The target was a DUF2239 family protein from Pseudomonadota, possibly a single domain of it.

Target sequence: VRFLGQQPLHEVRQRQRRSQSGRARQAQERAYHFMNAMAGDLPGFEEATRALFAGDREGFAERIAGWPTDVREHAAWLASDGES

Starting antibody Fv (H: heavy, L: light, each numbered sequentially; target residues have no prefix): VH: QVQLQESGPGLVKPSETLSLTCTVSGGSISNKDDLWGWIRQPPGKGLEWIGSILVIGFEKYNPSLKSRVTISVDTSKNQFSLKMNSMTAADTAVYYCARAGLLYDSSGRLVSGKAFDYWGQGTLVTVSS VL: QSALTQPPSVSGAPGQRVAISCTGSSAYIGADRRVHWYQQLPRTAPKLLIYGNSNRPSGVPDRFSGSQSGTSASLVITGLQPEDEADYFCQSSDSSTLVLVFGTGTKVTVL

All structures and binding effects here were computed with a model, not measured.

## Trial 1

The light chain took L:D32->N + L:L98->Y. L:D32 (CDR-L1) had rested against P43, and L:L98 (CDR-L3) against P68 and V71. Predicted affinity worsened. L:N32 kept its contact, but L:Y98 traded P68 for M38, and H:K114 stopped packing against M38. The bulkier ring may have fitted poorly, though the changes weren't separated.

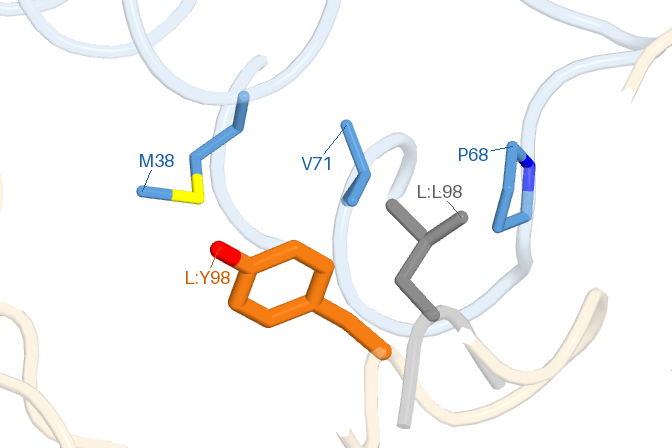
L:L98->Y near M38, P68 and V71, with the old side chain gray, the new one orange and target residues blue. Here and below, any dashes link polar atoms that lie close in one sampled model; only those that persist from model to model count as bonds in the text.

## Trial 2

H:F58->G removed a CDR-H2 ring that had touched F34, M38, D70 and H74. The predicted binding ranked far below the best design so far. The model couldn't place the variant reliably, suggesting that the ring anchored the interface by bridging two helical stretches.

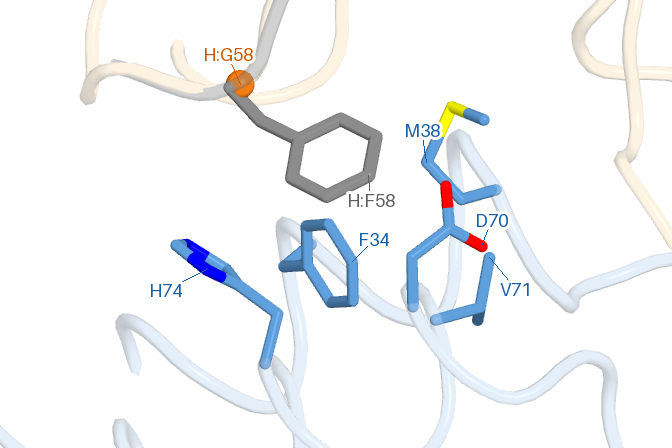
H:F58->G overlaid on the earlier pose, with F34, M38, D70, V71 and H74.

## Trial 3

L:L98->W put tryptophan where leucine had met P68 and V71. We'd expect much weaker binding from this variant. No trustworthy binding mode emerged. Taken with the tyrosine result, this hinted that the spot had little room for large aromatics.

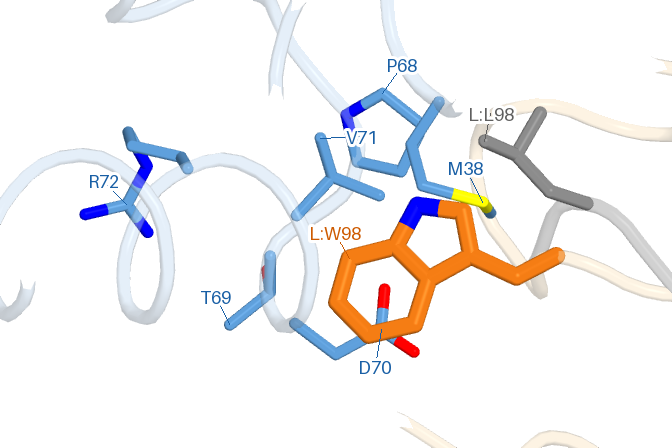
L:L98->W overlaid on the earlier pose, with M38, P68 and V71 among the surrounding residues.

## Trial 4

Next came H:K32->L + H:L110->R. H:K32 (CDR-H1) had leaned on H33, and H:L110 (CDR-H3) on N36, G40 and F45. Predicted affinity improved, and both changes were kept. H:L32 still touched H33, while H:R110 lay against N36 and G40 and added a hydrogen bond to N36. That bond may have helped, as may removing a positive charge near R30.

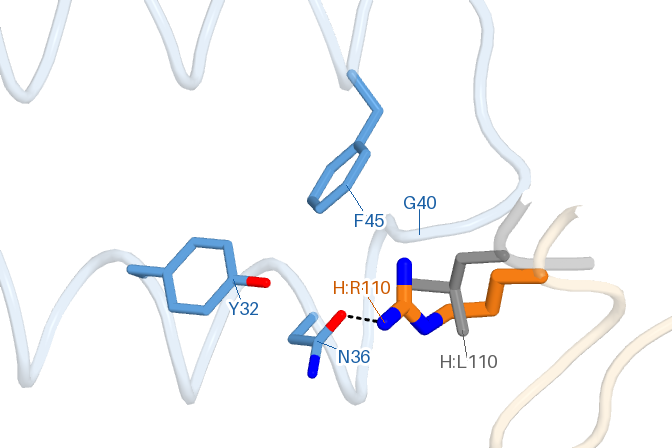
H:L110->R with Y32, N36, G40 and F45.

## Trial 5

H:L54->H replaced a CDR-H2 leucine nestled against F34, A37 and M38. This variant was predicted to rank below the best design so far as a binder. Histidine reached only F34, and although H:L35 picked up M38, H:K114 lost its hydrogen bond to the M38 backbone. Covering less of this nonpolar patch plausibly hurt in this background.

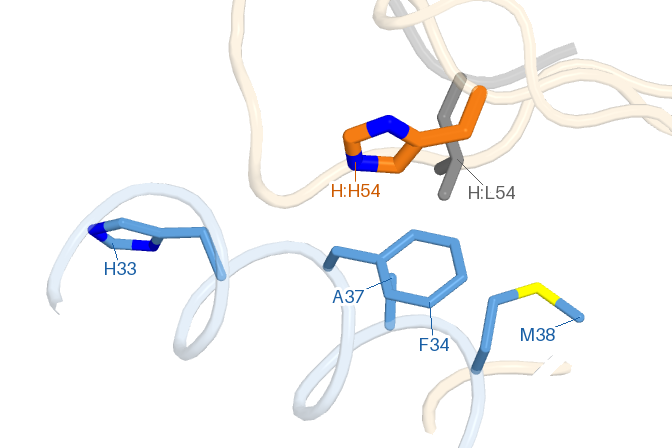
H:L54->H with H33, F34, A37 and M38.

## Trial 6

H:I56->T altered a CDR-H2 residue that had touched R30 and L78. Binding was expected to be stronger, so the change stayed. Threonine held on to L78 and hydrogen-bonded to H74, probably suiting this half-polar spot better. H:L32 picked up R30 and H:S112 bonded to D41, while H:L54 lost A37 and H:K114 lost its links to the M38 backbone and D41.

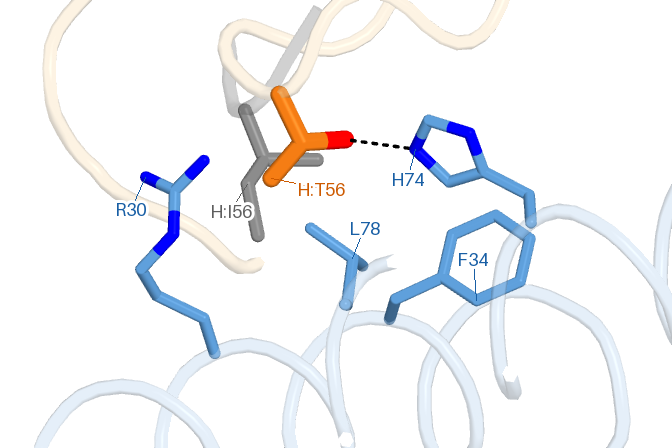
H:I56->T with R30, F34, H74 and L78.

## Trial 7

H:L54->H returned, now alongside H:T56, with the leucine touching only F34 and M38. Predicted affinity improved, and the change was carried forward. Histidine again met only F34, but H:L35 now covered both A37 and M38. H:R110 gained F45 while losing a bond to the N36 backbone, and H:S112 lost its bond to D41. Leucine had less to give up this time, and H:L35 compensated more fully, which may explain the reversal.

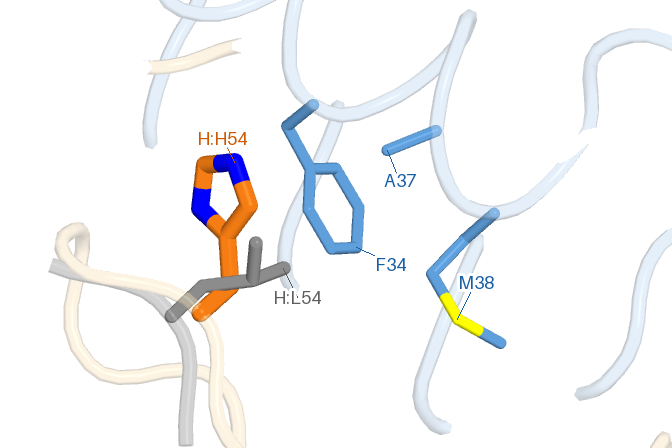
H:L54->H with F34, A37 and M38.

## Trial 8

H:R110->H + H:S112->G both fell in CDR-H3. The arginine had hydrogen-bonded to N36, touched F45 and formed a salt bridge with E46; the serine had only grazed D41. In the model, the variant ranked alongside the best design so far, and it wasn't adopted. H:H110 retained only the N36 interactions and H:G112 made no lasting contact, so the E46 bridge looked dispensable.

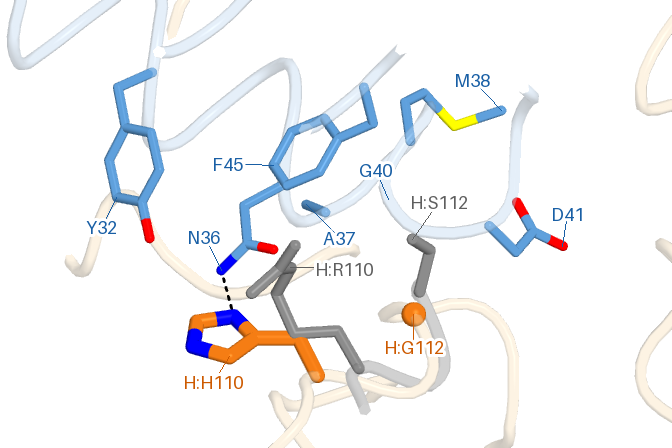
H:R110->H + H:S112->G with nearby residues including N36, D41 and F45.

## Trial 9

H:K60->R + H:R110->N changed the CDR-H2 lysine paired with D70 and the arginine spanning N36, F45 and E46. We'd expect binding on par with the best design so far, which stood. H:R60 preserved the salt bridge and reached M38. H:N110 touched G40 and bonded to the side chain and backbone of N36, which H:Y104 also engaged. Keeping both the charge pair and bonding to N36 apparently sufficed.

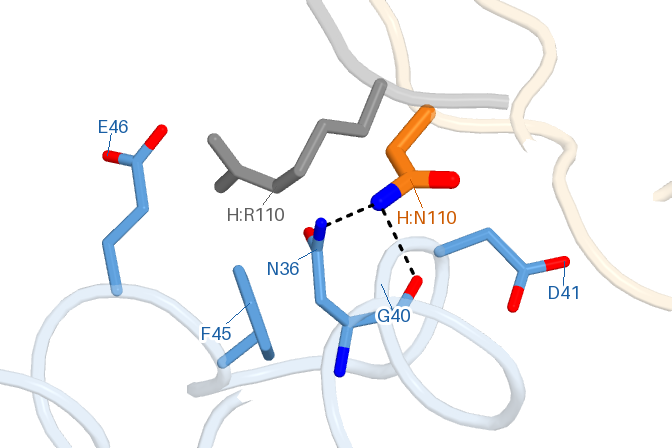
H:R110->N with N36, G40, D41, F45 and E46.

## Trial 10

H:T56->G + H:K60->F replaced the threonine that had met H74 and L78 and the lysine paired with D70. Predicted affinity dropped sharply. Glycine made no stable contact, phenylalanine only rested on M38, and H:L32 lost R30. Removing polar partners on both sides of H:F58 probably did the damage, though neither change was tested alone.

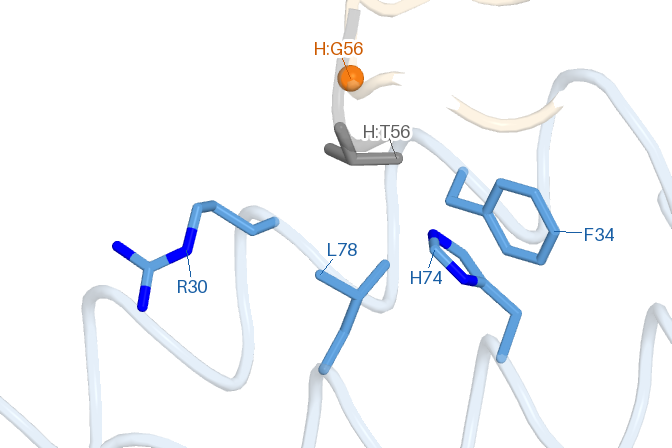
H:T56->G with R30, F34, H74 and L78.

## Trial 11

In H:D33->F + H:K114->N, the CDR-H1 aspartate had hydrogen-bonded to the target's H33. The CDR-H3 lysine had by then regained its M38 backbone bond and D41 salt bridge. The variant was predicted to bind less well than the best design so far. H:F33 merely lay against H33 and H:N114 brushed M38, so the loss could have come from the missing polar links at either position.

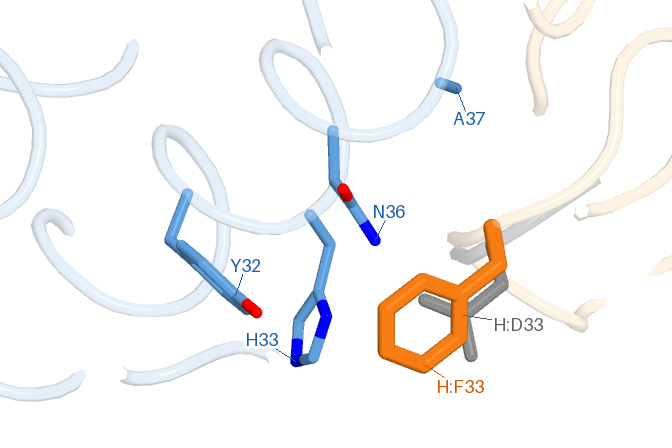
H:D33->F with the target's Y32, H33, N36 and A37.

## Trial 12

H:L102->F enlarged a CDR-H3 residue that had only skimmed N36. Expected binding matched the best design so far, and leucine stayed. The ring made fuller contact with N36, but a nonpolar surface against a polar amide probably offered little.

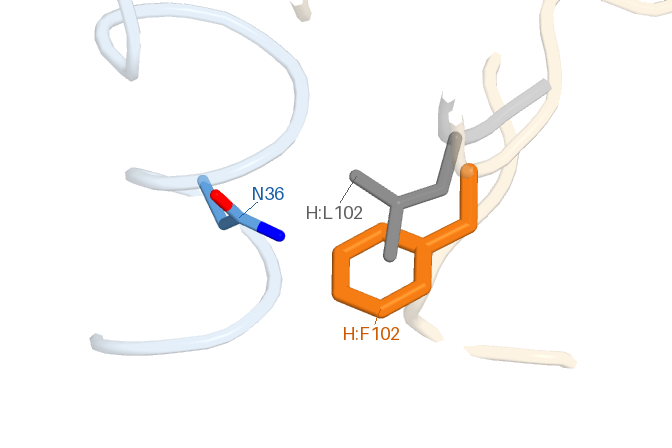
H:L102->F beside N36.

## Trial 13

H:L102->S shrank the same leucine at the edge of N36. Predicted affinity was maintained, and the change wasn't kept. Serine made no consistent contact, and H:R110 slipped off F45. With large and small side chains both tolerated, H:102 seemed peripheral.

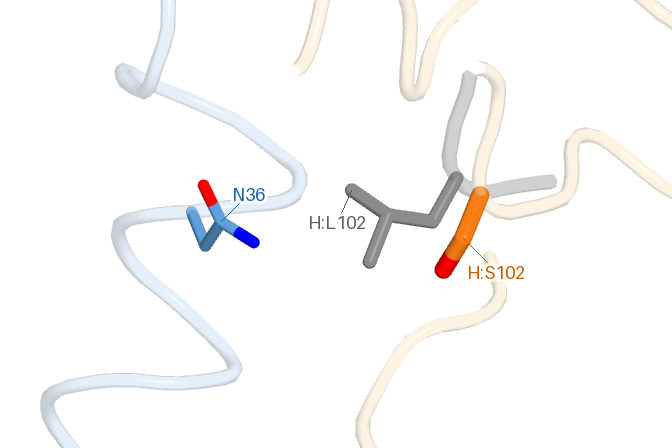
H:L102->S beside N36.

## Trial 14

H:K114->A removed the lysine linked to D41 and the M38 backbone. The variant was predicted to rank level with the best design so far, which remained. Alanine lost touch with the target, H:S112 met G40 and H:R110 left F45. The lysine's bonds may barely have repaid the cost of shedding water. This made H:D33->F the likelier culprit in trial 11, although alanine is not asparagine.

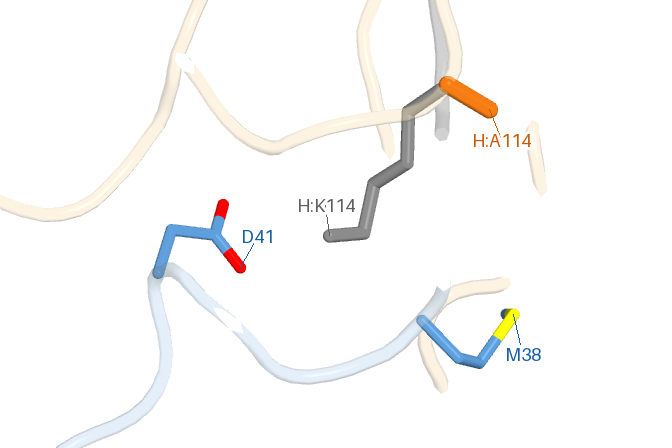
H:K114->A with M38 and D41.

## Trial 15

H:H54->V replaced the histidine lying against F34. We'd expect weaker binding than the best design so far. Valine also touched F34, and H:D33 gained contacts with H33 and N36, but H:L35 lost A37. As in trial 5, incomplete coverage of the A37 and M38 patch may have mattered.

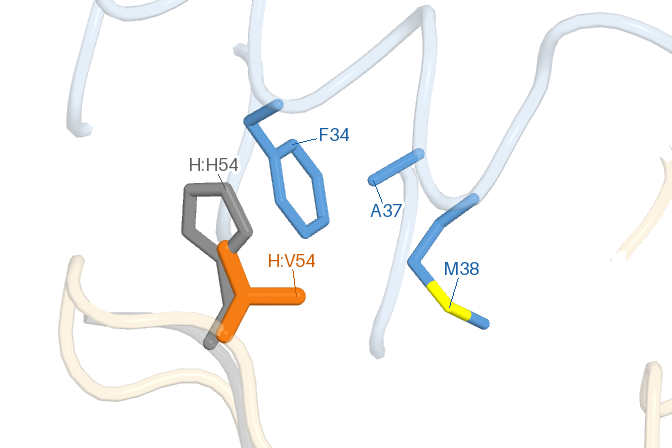
H:H54->V with F34, A37 and M38.

## Trial 16

H:G113->L + L:R34->M changed CDR-H3 and CDR-L1 residues that had just brushed A37 and D41, respectively. Predicted affinity held steady, and the pair wasn't adopted. H:L113 grazed D41, while L:M34 made no persistent contact. H:R110 let go of N36 and F45, but H:R109 paired with E46 and H:S112 engaged A37, suggesting that the loop could swap one set of contacts for another.

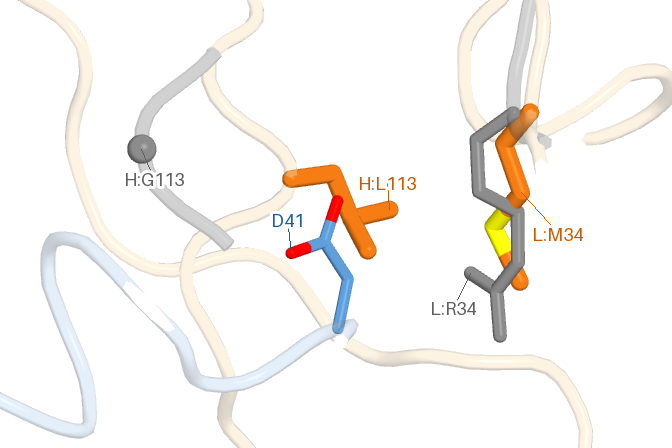
H:G113->L + L:R34->M near D41, with the old binder overlaid on the new pose.

## The final design and what the target wants

The overall best came from trial 7 and carried H:K32->L + H:L54->H + H:I56->T + H:L110->R. Its interface was modelled with confidence, and its predicted binding was far better than the starting design's.

Final sequence: VH: QVQLQESGPGLVKPSETLSLTCTVSGGSISNLDDLWGWIRQPPGKGLEWIGSIHVTGFEKYNPSLKSRVTISVDTSKNQFSLKMNSMTAADTAVYYCARAGLLYDSSGRRVSGKAFDYWGQGTLVTVSS VL: QSALTQPPSVSGAPGQRVAISCTGSSAYIGADRRVHWYQQLPRTAPKLLIYGNSNRPSGVPDRFSGSQSGTSASLVITGLQPEDEADYFCQSSDSSTLVLVFGTGTKVTVL

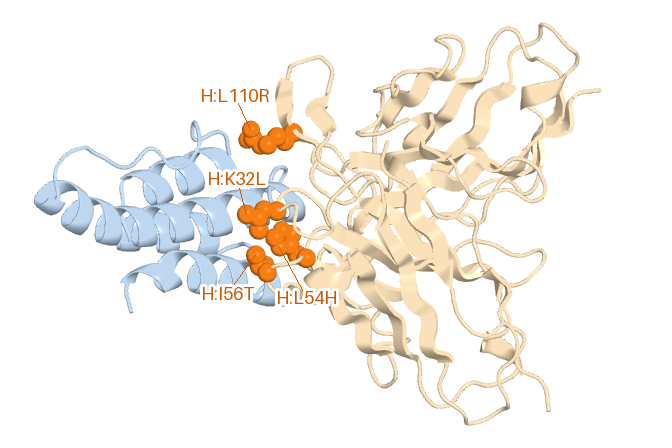
The final complex, with the target pale blue, the binder pale orange and side chains that differ from the start as orange spheres.

The predictions favored an interface centered on CDR-H2. Phenylalanine at H:58 sat against F34, M38, D70, V71 and H74, flanked by threonine at H:56 bonding to H74 and a positive residue at H:60 pairing with D70. Histidine at H:54 was preferred only once H:T56 was present, with H:L35 covering A37 and M38.

Around that core, they favored leucine at L:98 near P68 and, more tentatively, leucine at H:32 and aspartate at H:33 facing the target's H33. CDR-H3 was forgiving: H:110 accepted several polar partners for N36, H:102 tolerated different sizes, and the salt bridges to D41 and E46 appeared optional.

The predictions argued against stripping the H:58 ring, putting large aromatics at L:98, using valine at H:54, or removing the polar groups at H:56 and H:60 together.